# Substitutions in a minibinder against an Immunity 53 family protein

A glutamate, set in a loop that runs from one histidine to another, marks this site on an Immunity 53 family protein from Verrucomicrobiales. The site also takes in a helix end, a pair of neighbouring aspartates and the leucines near the C-terminus. The structures are models, and every effect on binding comes from a calculated assessment of the interface rather than from an experiment.

Target sequence: MNAPNPPASDSTVDFSDLIAWYQSHCDDSWEHQYGVRLETLDNPGWLLTVDLIHTELEGHPMAPLQEGINPAGKPLAPRWLHCYVSENQFRGACDPTQVARLFREFDRFRRAALAL

Starting binder, a helical chain of 93 residues: SEAARAELARRSMEMLAELTKMMSKLRQLLEEAKKSGDTSAARAQFEKVKGRYEEYQDVFNQLNEEQQEYVYNLIEKKLKELEKELEEVEAAN

A model of the two together, with the target as the first chain:
Amino acid sequence: MNAPNPPASDSTVDFSDLIAWYQSHCDDSWEHQYGVRLETLDNPGWLLTVDLIHTELEGHPMAPLQEGINPAGKPLAPRWLHCYVSENQFRGACDPTQVARLFREFDRFRRAALAL
Amino acid sequence: SEAARAELARRSMEMLAELTKMMSKLRQLLEEAKKSGDTSAARAQFEKVKGRYEEYQDVFNQLNEEQQEYVYNLIEKKLKELEKELEEVEAAN
């Protein structure tokens, strides 16, 4: 039985599980075409992209998580978040203050694969 | 029981992680075979993946239909596609 993890603060970013997951897929081939990208957005904000192709996460659905954005995906508030899966990628975008949330949402997605 | 379901989920994820990693190695060996013309390592790896998948049939059979479809698309469908690629390289050799 796993104890609930405490929520990460906005000032603390823990991506150790993503690091381990990424390392588990490095085979001198996959990482030359696919991987993990973290970049800034002009909005402003952050974008986390994780390639899922040829991993155990490929094809696993995710209900889109939309906060503080309109139906067209445009930010409506200073705090906003949009996480979803498309084209064999997890994509998480957020305002400048919520980057830690992107890693938590990927970890939640990863743990939900084959959740019974 | 919840404990039994949690254990099944854990074993299922271990199955998928292991098999997808083994198929990733197969893809690597197929690329090497396309360059060299020597398919023996790729064929051996294919047989390892197929055999390991068969060893997991007890786990697979405990999954519900949605989960079985997910495993089929991730493992069996792709393994069939990789076998077709392997056969094409073997025929060209």

Each mutant is made from, and compared with, the best design so far, called the incumbent. Residues belong to the binder unless assigned to the target.

## The faces of helices 1 and 3

Mutant 1 is Arg27His+Tyr70Arg, in helices 1 and 3 respectively. The starting binder cannot be placed reliably on the target, so neither original residue has a known partner. Predicted binding is weaker. The mutant's placement is also uncertain, and contacts offer no explanation.

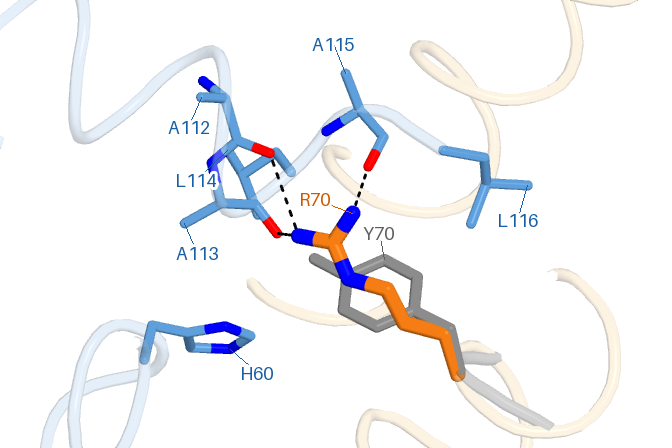
Tyr70Arg near target His60, Leu114 and Leu116, with the old binder overlaid on the new pose; in close-ups the old side chain is gray, the new one orange and the target's residues blue. Here and below, any dashes link polar atoms that lie close in one sampled model; the text follows the consensus of the predictions, so the two can differ.

Mutant 2, Met13Ile, exchanges a flexible helix 1 side chain, whose contacts are likewise unknown, for a branched one. It comes out behind in the prediction. The binding mode remains unresolved, so the cause cannot be traced.

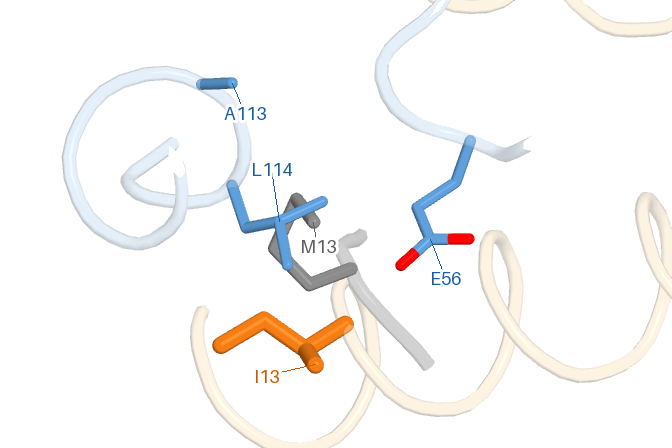
Met13Ile with target Glu56, Ala113 and Leu114.

Mutant 3 makes Ser24Asn in helix 1, again with no dependable contacts for the old residue. The modelled interaction gets stronger, and this becomes the incumbent. The binder now takes a defined position, with Asn24 hydrogen bonded to the backbone of target His54. The amide probably reaches a main-chain partner that is too distant for the shorter serine.

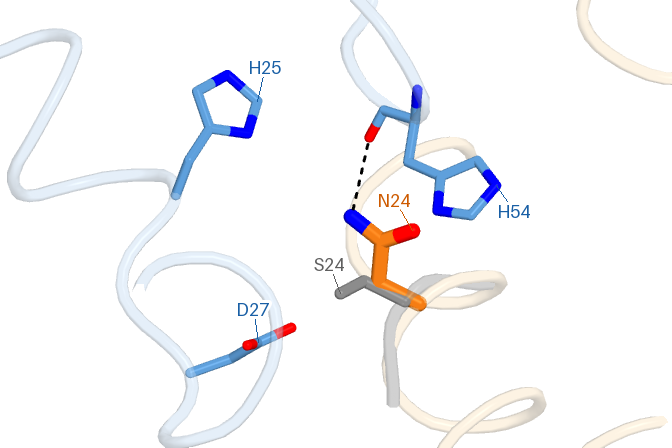
Ser24Asn with target His25, Asp27 and His54.

Mutant 4 is Met23Gln+Gln28Lys, both in helix 1. Met23 has no persistent partner, whereas Gln28 hydrogen bonds to target Asp27, including its backbone, and rests against target Ser29. The pair is superior by the score and is carried forward. Gln23 stays clear of the target, and Lys28 only grazes target Asp27 and Asp28. Elsewhere Ala9, Met13 and Lys21 gain contact with target Leu114, Glu56 and His25 respectively, while Gln67 leaves target Leu116. A positive charge near the aspartates may help, as may the reseating of helix 1, but the substitutions cannot be credited separately.

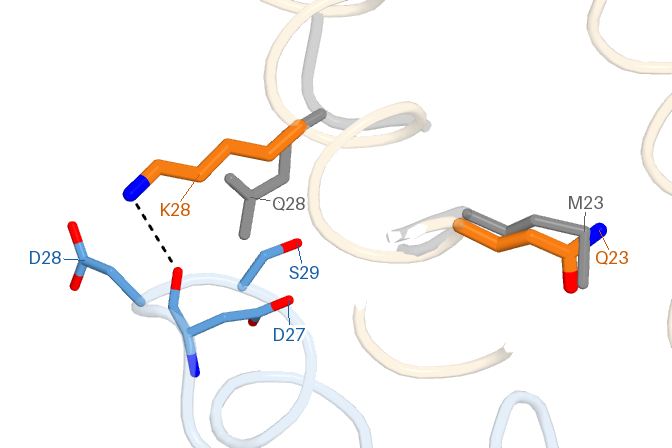
Gln28Lys and Met23Gln, with target Asp27, Asp28 and Ser29.

## The centre and margins of the contact surface

Mutant 5, Val59Thr+Gln68Lys, alters positions in helices 2 and 3 that make no lasting contact with the target. Predicted binding is essentially unchanged, and the incumbent stays. The new side chains also lack partners, which presumably explains the indifference.

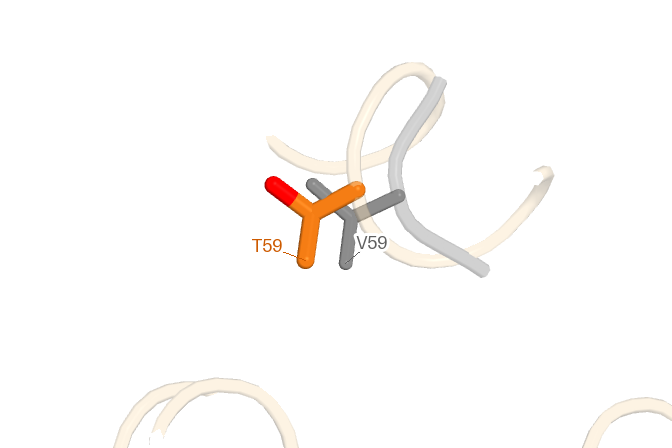
Val59Thr, with no target residue near enough to draw.

Mutant 6 is Ala17Gly+Arg27Asn. In helix 1, Ala17 lies against target Glu56 and Arg27 against target His54. The combination is predicted to be severely damaging, and the binder no longer docks convincingly. Glycine removes a methyl group and tends to destabilize helices, while asparagine lacks the reach and charge of arginine. Either could be responsible.

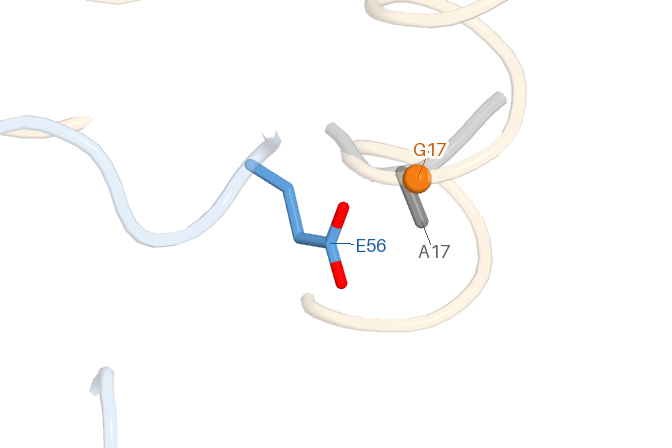
Ala17Gly beside target Glu56.

Mutant 7 combines Lys28Tyr+Gln67Val. Lys28 brushes the target's aspartate pair, and Gln67, in helix 3, contacts target Leu114 and hydrogen bonds to its backbone. This mutant falls far behind in the prediction. Tyr28 leans on target Ser29, Val67 merely skims target Leu116, and Ala9 loses target Leu114. Valine has no side-chain group for hydrogen bonding and tyrosine no positive charge, so both are plausible causes.

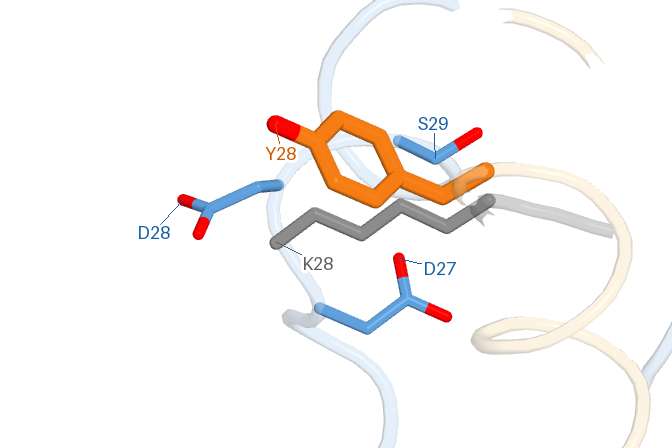
Lys28Tyr with target Asp27, Asp28 and Ser29.

Mutant 8 is Ser40Thr+Val59Thr+Glu66Gln. The first two positions lie in helix 2 and the third in helix 3, and none holds a steady contact. Predicted binding is stronger, and all three pass into the incumbent. The threonines remain off the target, while Gln66 lightly touches target Leu116. Asn64 gains a hydrogen bond to that leucine's backbone and Gln67 settles against it, although Ala9 releases target Leu114. Removing a negative charge near the end of the target chain may allow a closer approach, though Glu66Gln is not isolated.

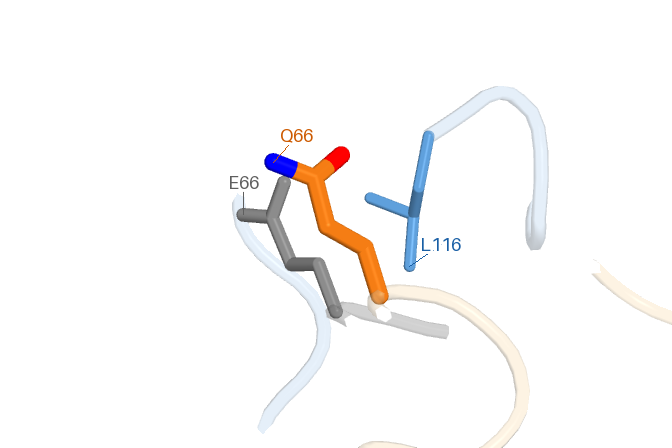
Glu66Gln beside target Leu116.

## Helix 1 against the target's histidines

Mutant 9 makes Ala17Gly+Lys21Arg+Arg27Thr along helix 1. Ala17 meets target Glu56 and Arg27 meets target His54, while Lys21 hydrogen bonds to target Ser24 and lies across it and target His25. The modelled interaction gets much weaker. No trustworthy arrangement of the complex remains, and with several contacting residues changed together the loss cannot be apportioned.

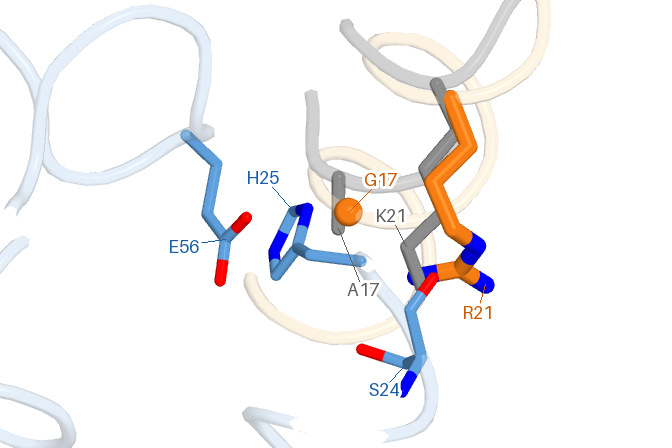
Lys21Arg and Ala17Gly, with target Ser24, His25 and Glu56.

Mutant 10, Lys21Leu, changes only the lysine that engages target Ser24 and His25. It is greatly inferior by the score. Leu21 still touches target His25 but cannot hydrogen bond to the serine. Thr20 also loses target Glu56, and Asn64 loses its bond to target Leu116. Nonpolar contact alone seems insufficient here, and the lysine's amine may help align the wider interface.

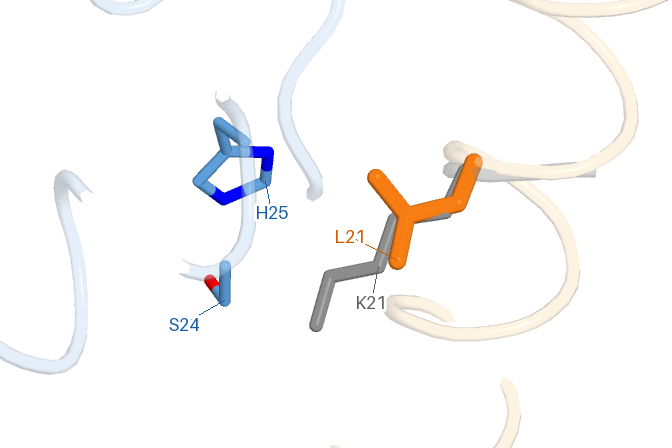
Lys21Leu with target Ser24 and His25.

Mutant 11, Arg27Asp, reverses the charge of the residue resting on target His54. Predicted binding is much weaker. The new aspartate finds no steady partner, Thr20 parts from target Glu56, and Lys21 loses both target His25 and its hydrogen bond to target Ser24. Arginine's length probably matters, since every replacement tried is shorter, and an added carboxylate may also be unwelcome on this acidic site.

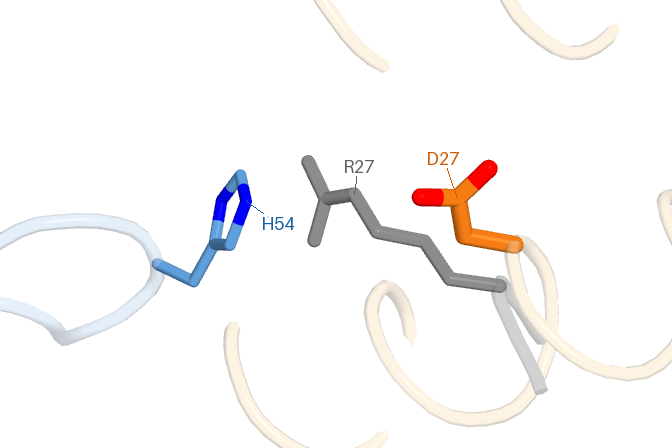
Arg27Asp beside target His54.

## The glutamate loop and its surroundings

Mutant 12 is Tyr70His, in helix 3. The tyrosine hydrogen bonds to the backbone of target Glu56 and Glu58, and sits against target Gly59, His60 and Leu114. The substitution is predicted to be highly damaging. His70 retains only target His60, and the bond from Asn64 to target Leu116 disappears. The smaller ring apparently cannot both fill the space between the loop and Leu114 and present a polar group to the loop backbone.

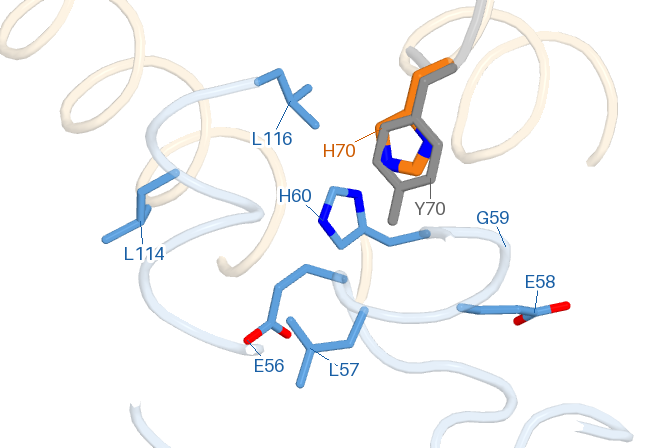
Tyr70His with the target loop from Glu56 to His60, and target Leu114 and Leu116.

Mutant 13, Arg11Glu+Gln68Lys, changes charges in helices 1 and 3 at positions with no regular target partner. The prediction puts it about level with the incumbent, which is retained. Neither new residue engages the target, and firmer contact between Gln66 and target Leu116 brings no evident benefit. Charge seems to matter little at these positions.

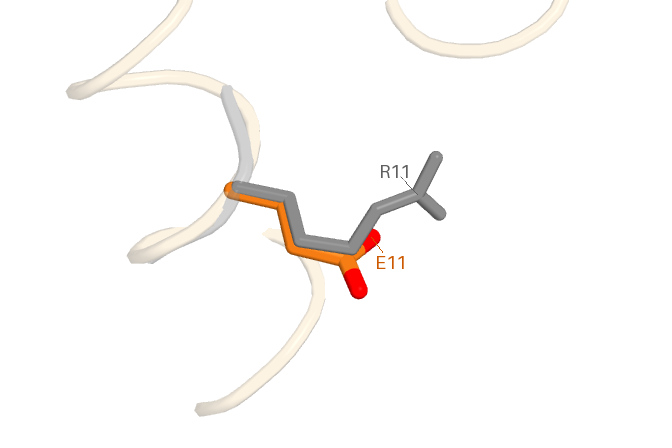
Arg11Glu, with no target residue within drawing range.

Mutant 14 is Ala6Lys+Asn24Arg+Gln66Glu. Ala6, early in helix 1, is off the interface, Asn24 bonds to the backbone of target His54, and Gln66 is in slight contact with target Leu116. It comes out behind in the prediction. Arg24 keeps the backbone bond, adds hydrogen bonding to target His25 and a salt bridge to target Asp27, and presses against target His25, Trp30 and His54. Ala9 also regains target Leu114. However, Lys21 loses target His25 and its bond to target Ser24, Lys28 loses a bond to the backbone of target Asp27, and neither Lys6 nor Glu66 engages. The arginine may displace its neighbours, or the restored glutamate may be the liability.

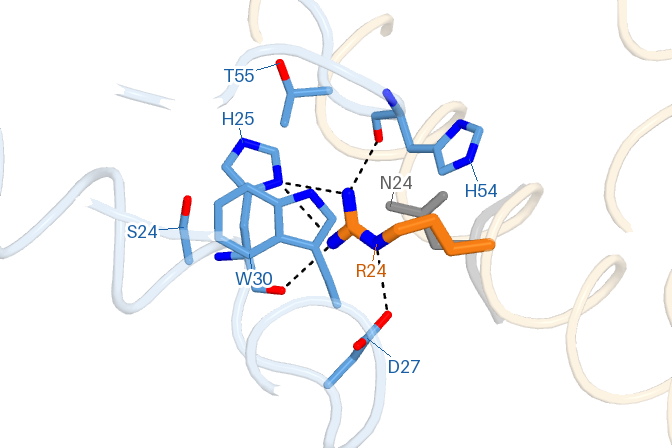
Asn24Arg with target Ser24, His25, Asp27, Trp30, His54 and Thr55.

Mutant 15 is Thr20Val+Asn64Thr. Thr20, in helix 1, contacts target Thr55 and Glu56, while the loop residue Asn64 hydrogen bonds to the backbone of target Leu116. The modelled interaction gets weaker. Val20 keeps the threonine's partners, and Ala9 and Leu16 pick up target Leu114, but Thr64 makes no sustained contact. The lost backbone bond is the more visible explanation, although removal of the Thr20 hydroxyl could contribute.

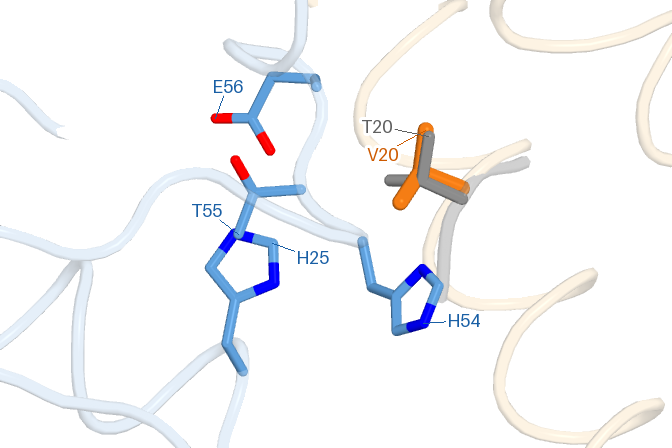
Thr20Val with target His25, His54, Thr55 and Glu56.

## Contacts with target Ser24, Glu56 and Glu58

Mutant 16, Lys21Arg+Gln66Asn, replaces the lysine bonded to target Ser24 and the glutamine at the edge of target Leu116. It is far inferior by the score. Arg21 makes only glancing contact with the serine, and Asn66 is disengaged. Thr20 loses target Glu56, and Tyr70 its bond to the backbone of target Glu58. Positive charge alone may not suffice at position 21, though the second substitution clouds that inference.

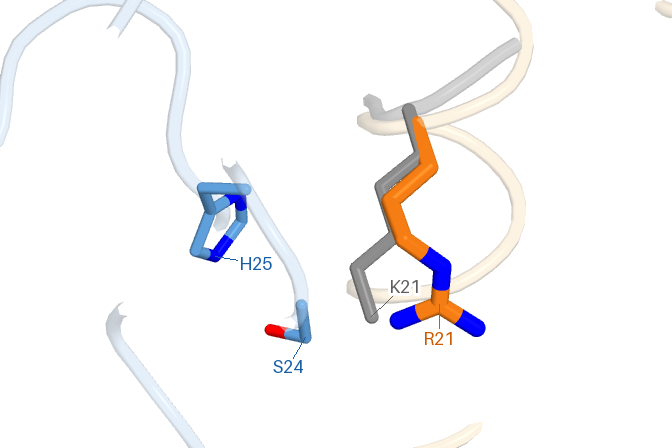
Lys21Arg with target Ser24 and His25.

Mutant 17, Lys21Asn, puts a short amide in place of the lysine spanning target Ser24 and His25. Predicted binding drops sharply. Asn21 hydrogen bonds to target His25 instead of the serine. Farther away, Asn64 and Gln67 lose target Leu116, and Tyr70 loses its bond to target Glu58. With leucine, arginine and asparagine all failing to hold the serine bond, the position appears to need lysine's particular length and slender charged tip.

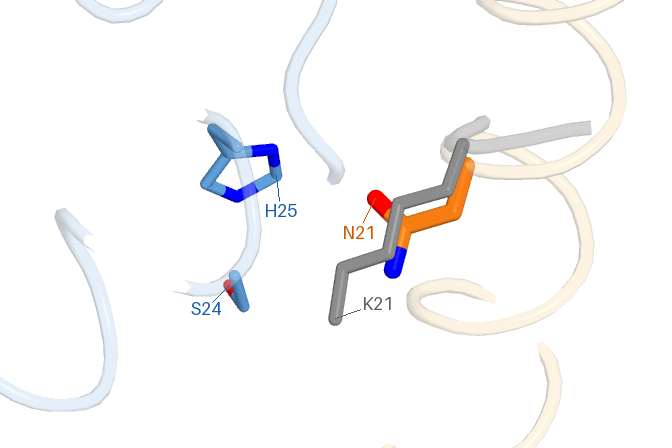
Lys21Asn with target Ser24 and His25.

Mutant 18 is Ala17Gly+Lys78Leu. Ala17 rests against target Glu56, and Lys78, in helix 3, forms a salt bridge with target Glu58. The prediction places it far behind the incumbent. Gly17 scarcely reaches Glu56, and Leu78 has no stable partner. The lost methyl contact and the lost ion pair may both count. Every mutant containing Gly17 fares much worse in the prediction, but none carries it alone.

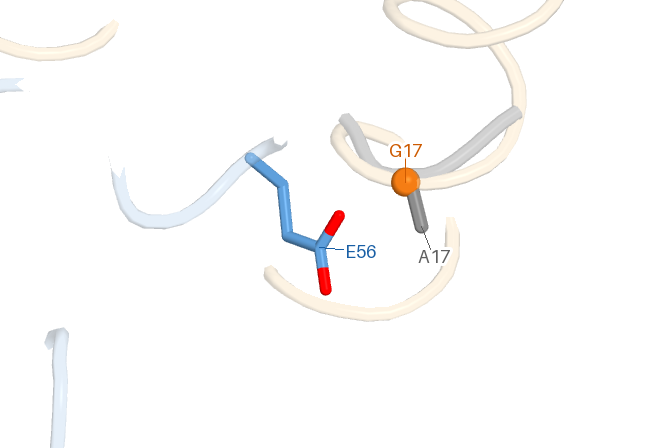
Ala17Gly next to target Glu56.

## The resulting interface

The best design overall is mutant 8, which differs from the start by Met23Gln+Ser24Asn+Gln28Lys+Ser40Thr+Val59Thr+Glu66Gln. Its predicted binding is far stronger than that of the starting binder, and its interface is modelled with confidence.

Final sequence: SEAARAELARRSMEMLAELTKMQNKLRKLLEEAKKSGDTTAARAQFEKVKGRYEEYQDTFNQLNEQQQEYVYNLIEKKLKELEKELEEVEAAN

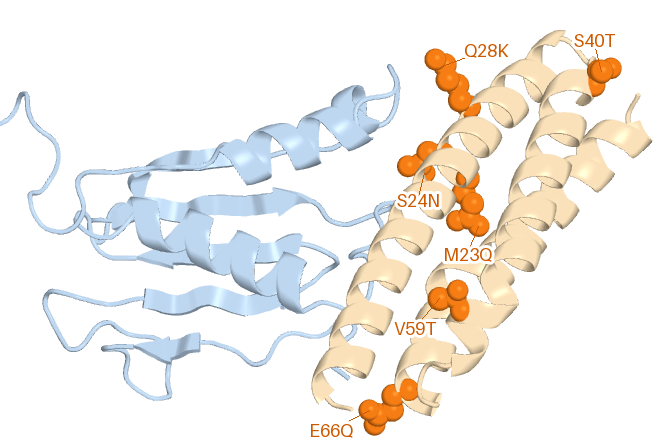
The whole final complex, with the target pale blue, the binder pale orange and side chains that differ from the start as orange spheres.

The predictions favor a binder that surrounds target Glu56 with Met13, Ala17, Thr20 and Leu74, and that offers polar side chains to the target's backbone. Asn24 bonds in this way to target His54, and Tyr70 to target Glu56 and Glu58 while its ring contacts target Gly59, His60 and Leu114. The support from single substitutions is clearest for these two residues, for lysine at position 21 against target Ser24 and His25, and for a long, basic side chain at position 27 against target His54.

Evidence from combined substitutions also favors amides at positions 64 and 67 for the backbone of target Leu116 and Leu114, glutamine at 66, and lysines at 28 and 78 facing target Asp27 and Glu58. Positions 11, 59 and 68 appear permissive. The models argue against replacing Lys21, an acid at 27, a smaller ring at 70 and, less directly, glycine at 17. They also caution against adding local contacts at the expense of those made by neighbouring residues.